The surface this binder covered on heme oxygenase from Granulibacter bethesdensis was mostly helical, with a patch of hydrophobic side chains, some exposed backbone, and a rim rich in lysine, arginine and histidine. The binder was a 93-residue minibinder. All the structures and binding effects here were computed, and it would take experiments to confirm them.

Target sequence: MQDNLSITLKQQTYSYHDRLDRIVRKLLITLDGYRHFLTAQYCFHRDIVPLYQKKALLQLIPDLAERNRLPAIEADAAALGLTLPSMQSAIPTGAKDTSSALGWLYVAEGSKLGAAHIARQLERHGLHDTYGLQHLHLGRDGVSGGWLRFRSLLDHTAVEAEQCIRHAQQAFRRITRYLECPG

Starting binder: RLSAAQLRELAALDPNDPRDVAVVRQMLAEHGDDPRYSSLIERLLESPGGKRIKRAILEQAIPAVIALLRGDRRPYEEYLRRLEREVAAAERQ

Predicted starting complex, target first:
């Protein structure tokens, strides 16, 4: 029988996601807001990059390497002339098992929904899919296809729901903190 | 092309859930490549009546996306015409 973890995650993270959406919408009005958004995305993805290297996750998620957006974020930051914080300043996730790590990956994968809308808004500033917005277009099936595959995986994997939810909430709080920090 | 598992996830989306709506919007943007749709969605989301109308529109979006992914644009064009009427009505409220 299919496990409905993806539904429970959605329900238990709704308010976190709603708050994040309101912050992001305000930031993306201006190019400076986008620069701040991109820096926050770097900090978050810098923090989670070790998860993309874990052997257990690579075995569980066949396309995990394709989901790592840090190189594209770095390229977009370079295109916009941003100075990024050091990789050595990364803050560990604290995820010690697969269930906890999937909570962080849930936030990373879900936070990219709406990428086409964001990209369209930013085109007025000279940005596009090969300049400044590369991190929004990764994956062979696009953002939506990648999300659907990830949700299916969550529902077919033996995951400790409480740990996954707790870490997803931690992940939402972390990216929100980066977005709220002036820099 | 989407796998059988991806198609099952698409068919199971809840049109009353804003996060599932975001998936459908993203898919239409990625596969429709149609400024008309993007413009209509922006108008709908900013309209005073947009929340009440979204359910009826979104229930039809899922079959349209599936048809579009299979290369049949007719359900998608019908969906756009319906969406335009609903957006105009929502804006008048």

Each round was compared with the baseline, meaning the best design up to that point. Mutations always refer to the binder.

Round 1 tried L10F/E30V, and honestly, the prediction looked like a step backward. Binder Leu10 had only grazed target Leu148, but Glu30, on helix 2, had hydrogen-bonded to target Ser144 and the backbone of Val143 and Ser144. The variant could not be placed reliably. A valine side chain cannot make those bonds, which is a plausible cause, though the bulkier Phe10 may have contributed.

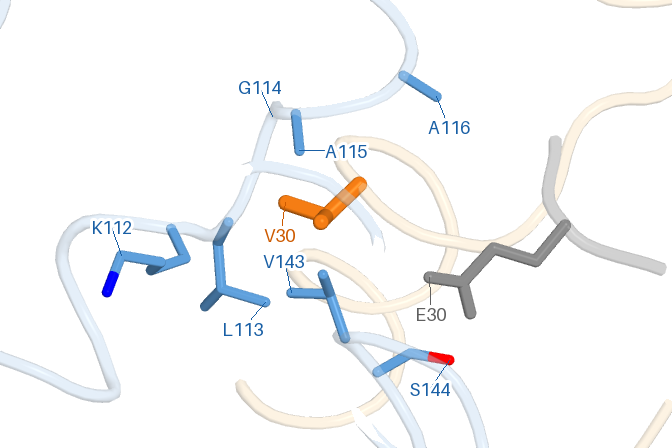
E30V laid onto the earlier pose near target Val143 and Ser144, with the old side chain gray, the new one orange and target residues blue. Dashes in these pictures mark polar contacts in a single prediction; the text goes by what most predictions agree on, which may be fewer bonds.

Round 2 was A5Y/Q26I, and the computed binding call was a loss. Binder Ala5 had brushed target Ser152, while Gln26, on helix 2, had hydrogen-bonded to the backbone of target Gly114, Ala115 and Ala116. No dependable binding mode emerged. Exposed backbone needs a polar partner when it is covered, so isoleucine was the likelier culprit, but it was not tested alone.

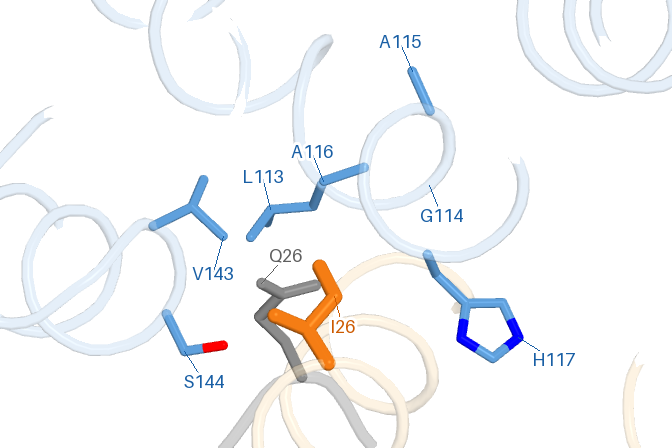
Q26I beside target Gly114, Ala115, Ala116, Val143 and Ser144.

Round 3 brought L10H/E30K. All told, this variant was predicted to bind more weakly, and its position on the target was uncertain. Lysine cannot accept hydrogen bonds as binder Glu30 could at target Val143 and Ser144. Losing that acceptor would explain both this result and the valine one, although binder Leu10 changed each time too.

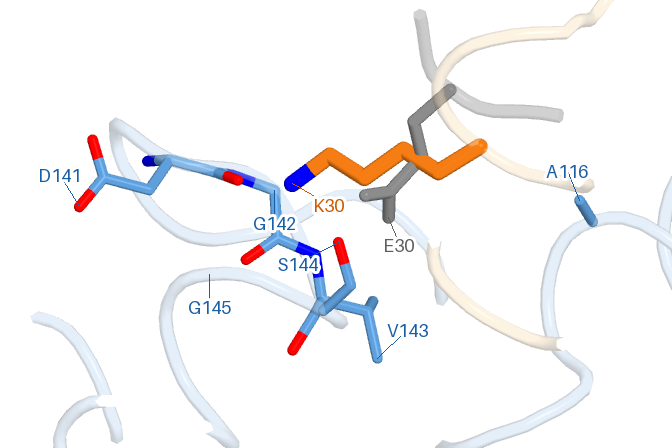
E30K overlaid on the earlier pose, near target Asp141 through Gly145.

Round 4 tested Q6R/R19Y, and the verdict was roughly neutral for modelled binding. Binder Arg6 replaced glutamine's hydrogen bonds and packing with a salt bridge to target Asp141, while approaching the like-charged Arg149. Binder Tyr19 still lay against target Lys10 and His17 but lacked arginine's hydrogen bonds. Elsewhere, binder Ala22 met target Leu113, and binder Glu9 let go of target Arg151 and Ser152. Gains and losses may have cancelled, and the starting design remained the baseline.

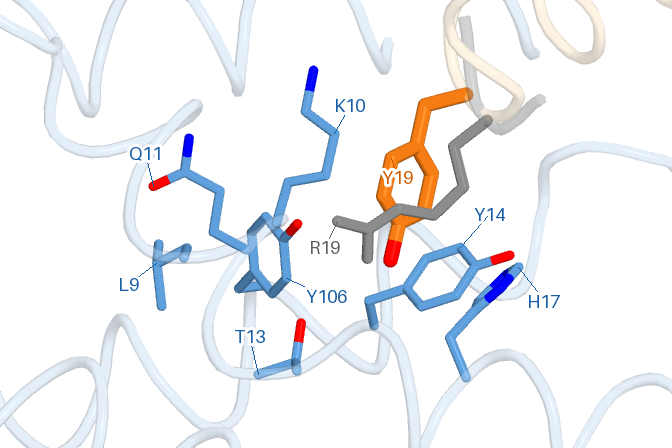
R19Y among target Lys10, Thr13, Tyr14, His17 and Tyr106.

With E42L introduced in round 5, predicted affinity fell. Binder Glu42, on helix 3, had formed a salt bridge with target Arg120, and the leucine variant gave no trustworthy pose. A greasy side chain was probably a poor match for this basic, polar edge.

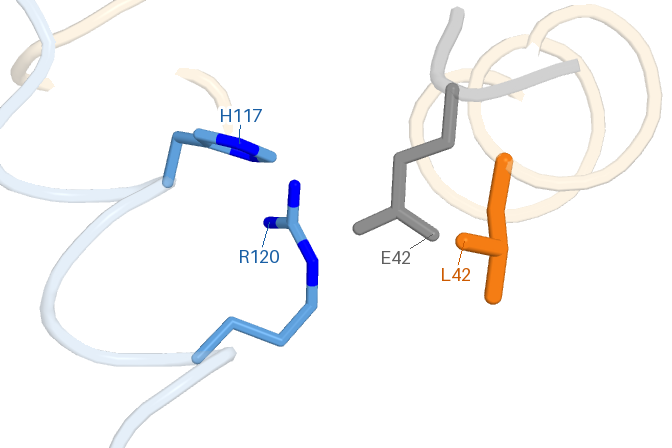
E42L superimposed on the earlier pose beside target His117 and Arg120.

Round 6 tried S38D, which looked like an improvement in the prediction. Binder Ser38, also on helix 3, had simply rested against target Arg120. Aspartate kept that contact and added packing and a hydrogen bond with target His117, though binder Glu9 stopped packing against target Arg151. A carboxylate is a good acceptor, and its charge presumably suited the nearby arginine too. S38D joined the baseline.

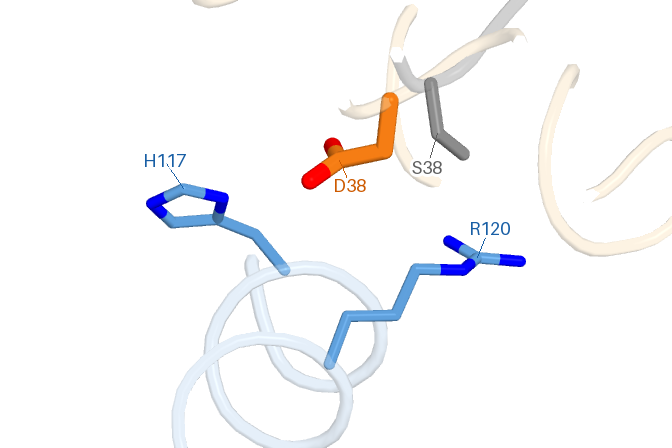
S38D with target His117 and Arg120.

For A22R/R25S in round 7, the modelled call was a loss. On helix 2, binder Ala22 had scarcely reached target Leu113, whereas Arg22 packed against it, hydrogen-bonded to target His17 and paired with Asp21. Meanwhile, binder Ser25 gave up the hydrogen bond Arg25 had made to target His117. That loss, or the cost of ordering a long arginine, may have outweighed the new interactions, but the contacts did not settle it.

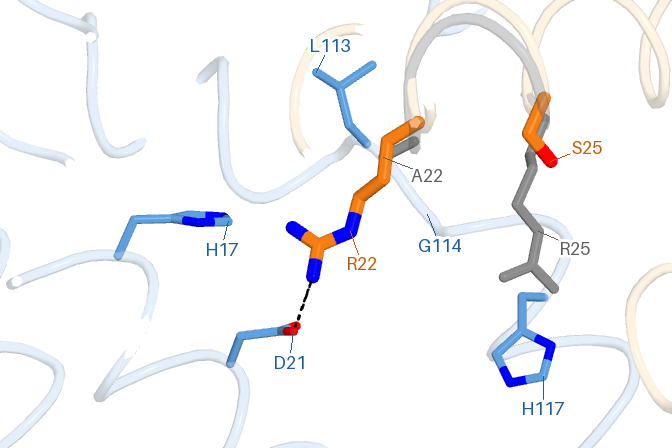
A22R/R25S near target His17, Asp21, Leu113 and His117.

Round 8 introduced A5E/E9I, and overall the variant was expected to bind more strongly. On helix 1, binder Glu9 had formed a salt bridge with target Arg151 but also sat near the negative Asp155. Ile9 instead nestled against target Leu148, Arg151 and Ser152. Binder Glu5 reached target His156, beyond alanine's light touch on Ser152, and binder Leu10 settled onto target Leu148. Trading mixed electrostatics for nonpolar packing was a reasonable explanation, though the mutations arrived together. Both were carried forward.

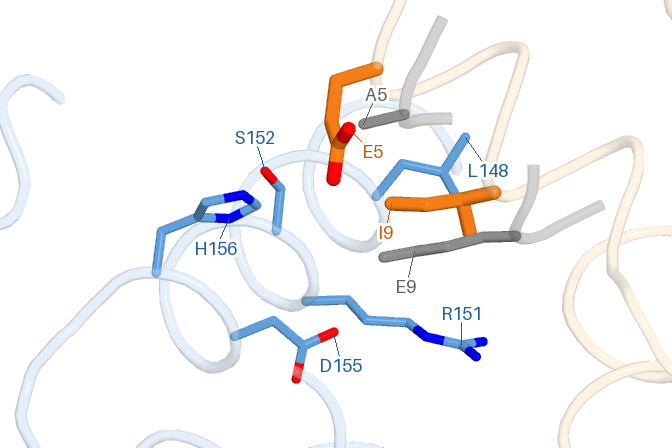
A5E/E9I facing target Leu148, Arg151, Ser152, Asp155 and His156.

Round 9 was Q6E/S39E, and the computed verdict was destabilizing for binding. In this baseline, binder Gln6 packed only against target Leu148, and Glu6 extended that to Arg149. Binder position 39, on helix 3, had no lasting contact with the target as either serine or glutamate. Nothing in those contacts explained the drop.

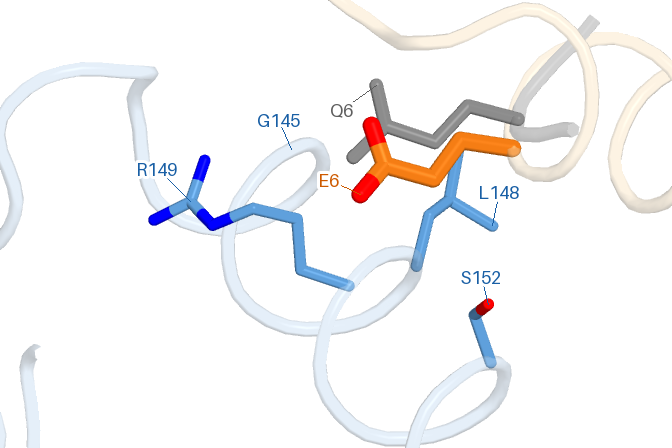
Q6E near target Gly145, Leu148, Arg149 and Ser152.

With I9Q/E42K in round 10, modelled affinity went down. Binder Gln9 held on to target Arg151 but lost Leu148 and Ser152, and binder Gln6 also came away from Leu148. Binder Glu42 had by now been leaning on target His117, which Lys42 hardly reached. Thinner hydrophobic packing and a positive charge near the basic rim could each have hurt.

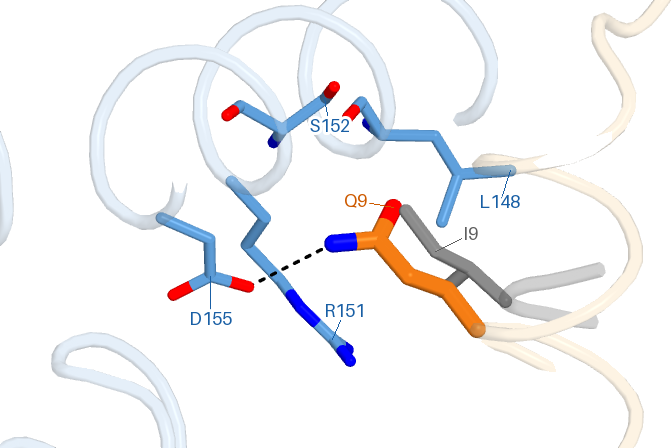
I9Q beside target Leu148, Arg151, Ser152 and Asp155.

Round 11 tested Q6E/E59A, and frankly, the prediction looked like a step forward. Binder Glu6 again lay against target Leu148 and Arg149, while position 59, on helix 4, stayed clear of steady target contact before and after. Packing was lost between binder Leu10 and target Leu148, and between binder Arg25 and target His117. Both mutations entered the baseline. Since Q6E had gone the other way with S39E on the same background, the partner mutation evidently mattered, for reasons the interface did not reveal.

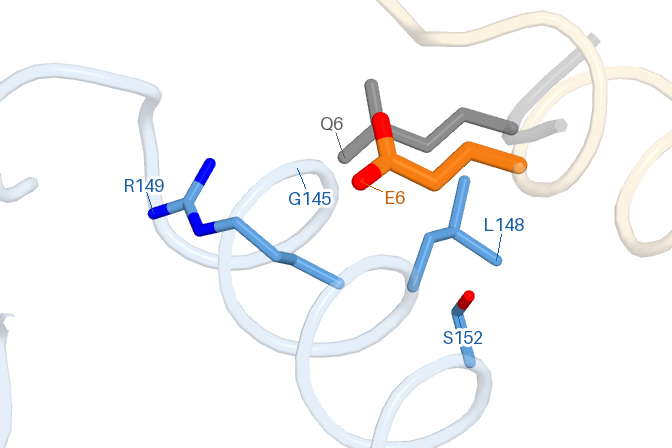
Q6E alongside target Gly145, Leu148, Arg149 and Ser152.

Round 12 tried E5A/D38S, and the binding call was a predicted loss. Both mutations restored starting residues. Binder Ala5 only skimmed target Ser152 and His156, and binder Ser38 kept target Arg120 but lost its hold on His117. That agreed with round 6, without showing how much Glu5 contributed by itself.

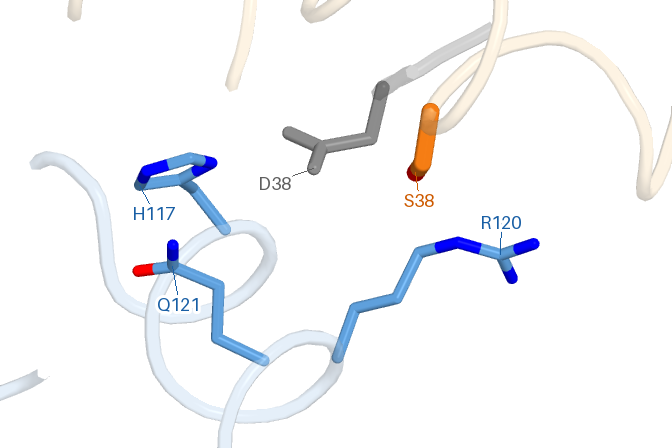
D38S next to target His117, Arg120 and Gln121.

Round 13 made the single mutation R19K, and on balance the variant was computed to bind more weakly. Binder Arg19, on helix 2, had hydrogen-bonded to target Thr13, Tyr106 and the backbone of Lys10. Lysine retained the packing with target Lys10 and His17, added Tyr14 and formed a salt bridge with Asp21, but those hydrogen bonds vanished. With charge unchanged, the difference probably lay in arginine's flat guanidinium group, which can donate in several directions. Tyrosine had been tolerated here in round 4, but alongside another mutation and on an earlier baseline.

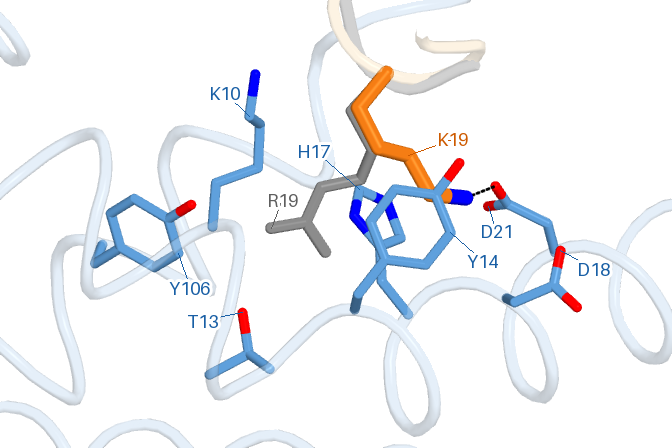
R19K among target Lys10, Thr13, Tyr14, His17, Asp21 and Tyr106.

The change in round 14 was P35Y, and the verdict was strongly destabilizing for predicted binding. Binder Pro35 sat in a loop, in only glancing contact with target Arg120, and the variant could not be docked with confidence. So slight a contact hardly explained the size of the effect. Proline may have shaped the loop leading into helix 3, or tyrosine may have been too large.

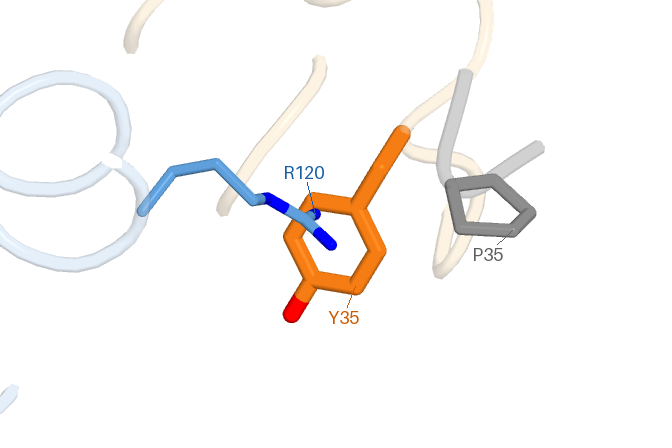
P35Y placed on the earlier pose beside target Arg120.

With A29R introduced in round 15, expected affinity fell sharply. Binder Ala29, on helix 2, had just brushed target Ala116. Arginine pressed against target Arg120, putting positive charges side by side. Further away, binder Leu2 and Ile9 lost target Leu148, and binder Pro18 lost target Tyr14. This suggested that repulsion or crowding had shifted the whole binder.

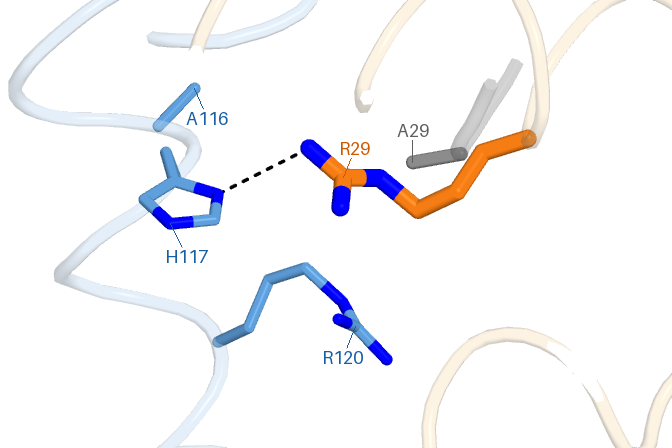
A29R near target Ala116, His117 and Arg120.

Round 16 tried E6L, and honestly, it looked like a big step backward in the model. Binder Glu6 had packed against target Leu148 and Arg149, whereas leucine made only faint contact with Leu148. Binder Leu2 also lost that leucine, and binder Ile9 lost target Arg151 and Ser152, although binder Glu5 gained a hydrogen bond to Ser152. Glutamine, arginine and glutamate had all been workable at position 6, so a long side chain with a polar tip may have helped seat helix 1.

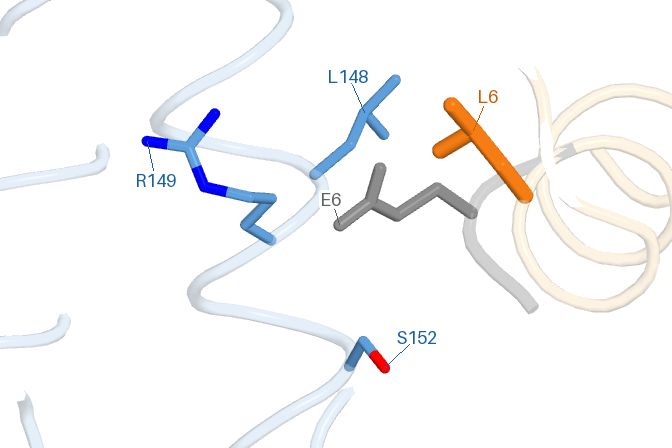
E6L facing target Leu148, Arg149 and Ser152.

For V23N/M27D in round 17, the computed call was a heavy loss. On helix 2, binder Val23 had packed against target Leu113 and Trp147, and binder Met27 against target Ser144 and Leu148. The variant found no convincing pose. Burying an amide and a carboxylate against this largely nonpolar patch would carry a steep desolvation cost, though the blame could not be divided between them.

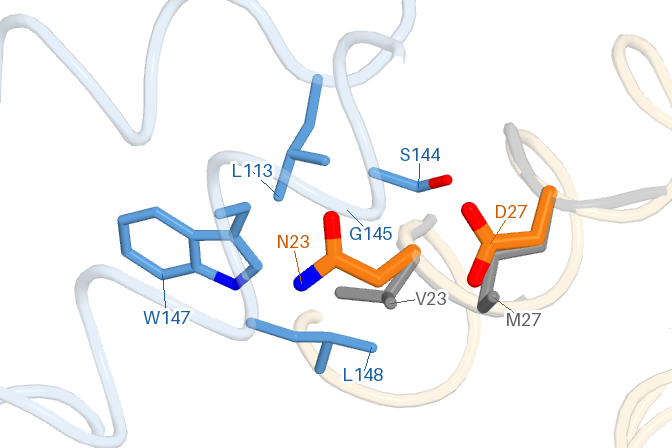
V23N/M27D overlaid on the earlier pose near target Leu113, Ser144, Trp147 and Leu148.

The best design overall was the baseline from round 11, carrying A5E/Q6E/E9I/S38D/E59A. It was predicted to bind far better than the starting design, and its interface was modelled with confidence.

Final binder: RLSAEELRILAALDPNDPRDVAVVRQMLAEHGDDPRYDSLIERLLESPGGKRIKRAILAQAIPAVIALLRGDRRPYEEYLRRLEREVAAAERQ

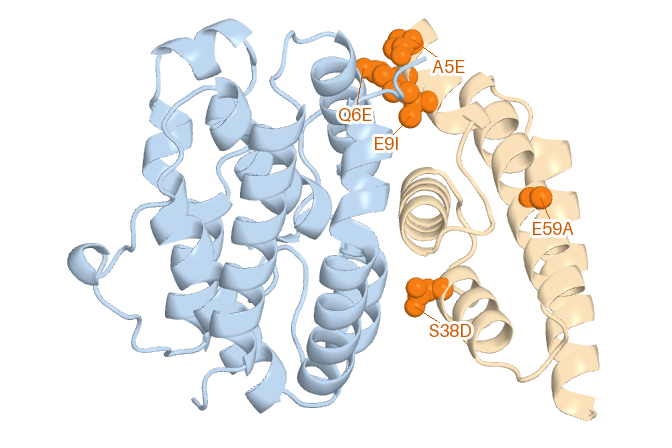
The whole final complex, with the target pale blue, the binder pale orange and the side chains that differ from the start as orange spheres.

For anyone designing against this surface, the predictions favored a nonpolar center with well-matched polar groups around it. Binder Val23 and Met27 covered target Leu113, Trp147 and Leu148, with binder Leu2 and Ile9 extending the packing around Leu148. Binder Gln26 and Glu30 supplied hydrogen-bonding partners for the target backbone at Gly114 to Ala116 and at Val143 and Ser144. The evidence for these positions came from contacts and paired mutations, so their individual weights remained uncertain.

Around the rim, the predictions mostly favored acidic side chains. The clearest cases were binder Asp38 and Glu42 near target His117 and Arg120. Binder Glu5 and Glu6 met target His156 and Arg149, respectively, while the unmutated Asp17 and Asp20 paired with target Lys10, and Asp20 with Arg151 as well. Binder position 19 was the exception, where arginine's hydrogen bonds appeared more useful than lysine's salt bridge.

The models argued against polar residues in the hydrophobic center, removing the partners of the exposed backbone, and leucine at binder position 6 or 42. They also favored keeping binder Ala29 small and Pro35 in place, since a bulky or positive replacement near target Arg120 proved very costly even where the original residue had made almost no contact.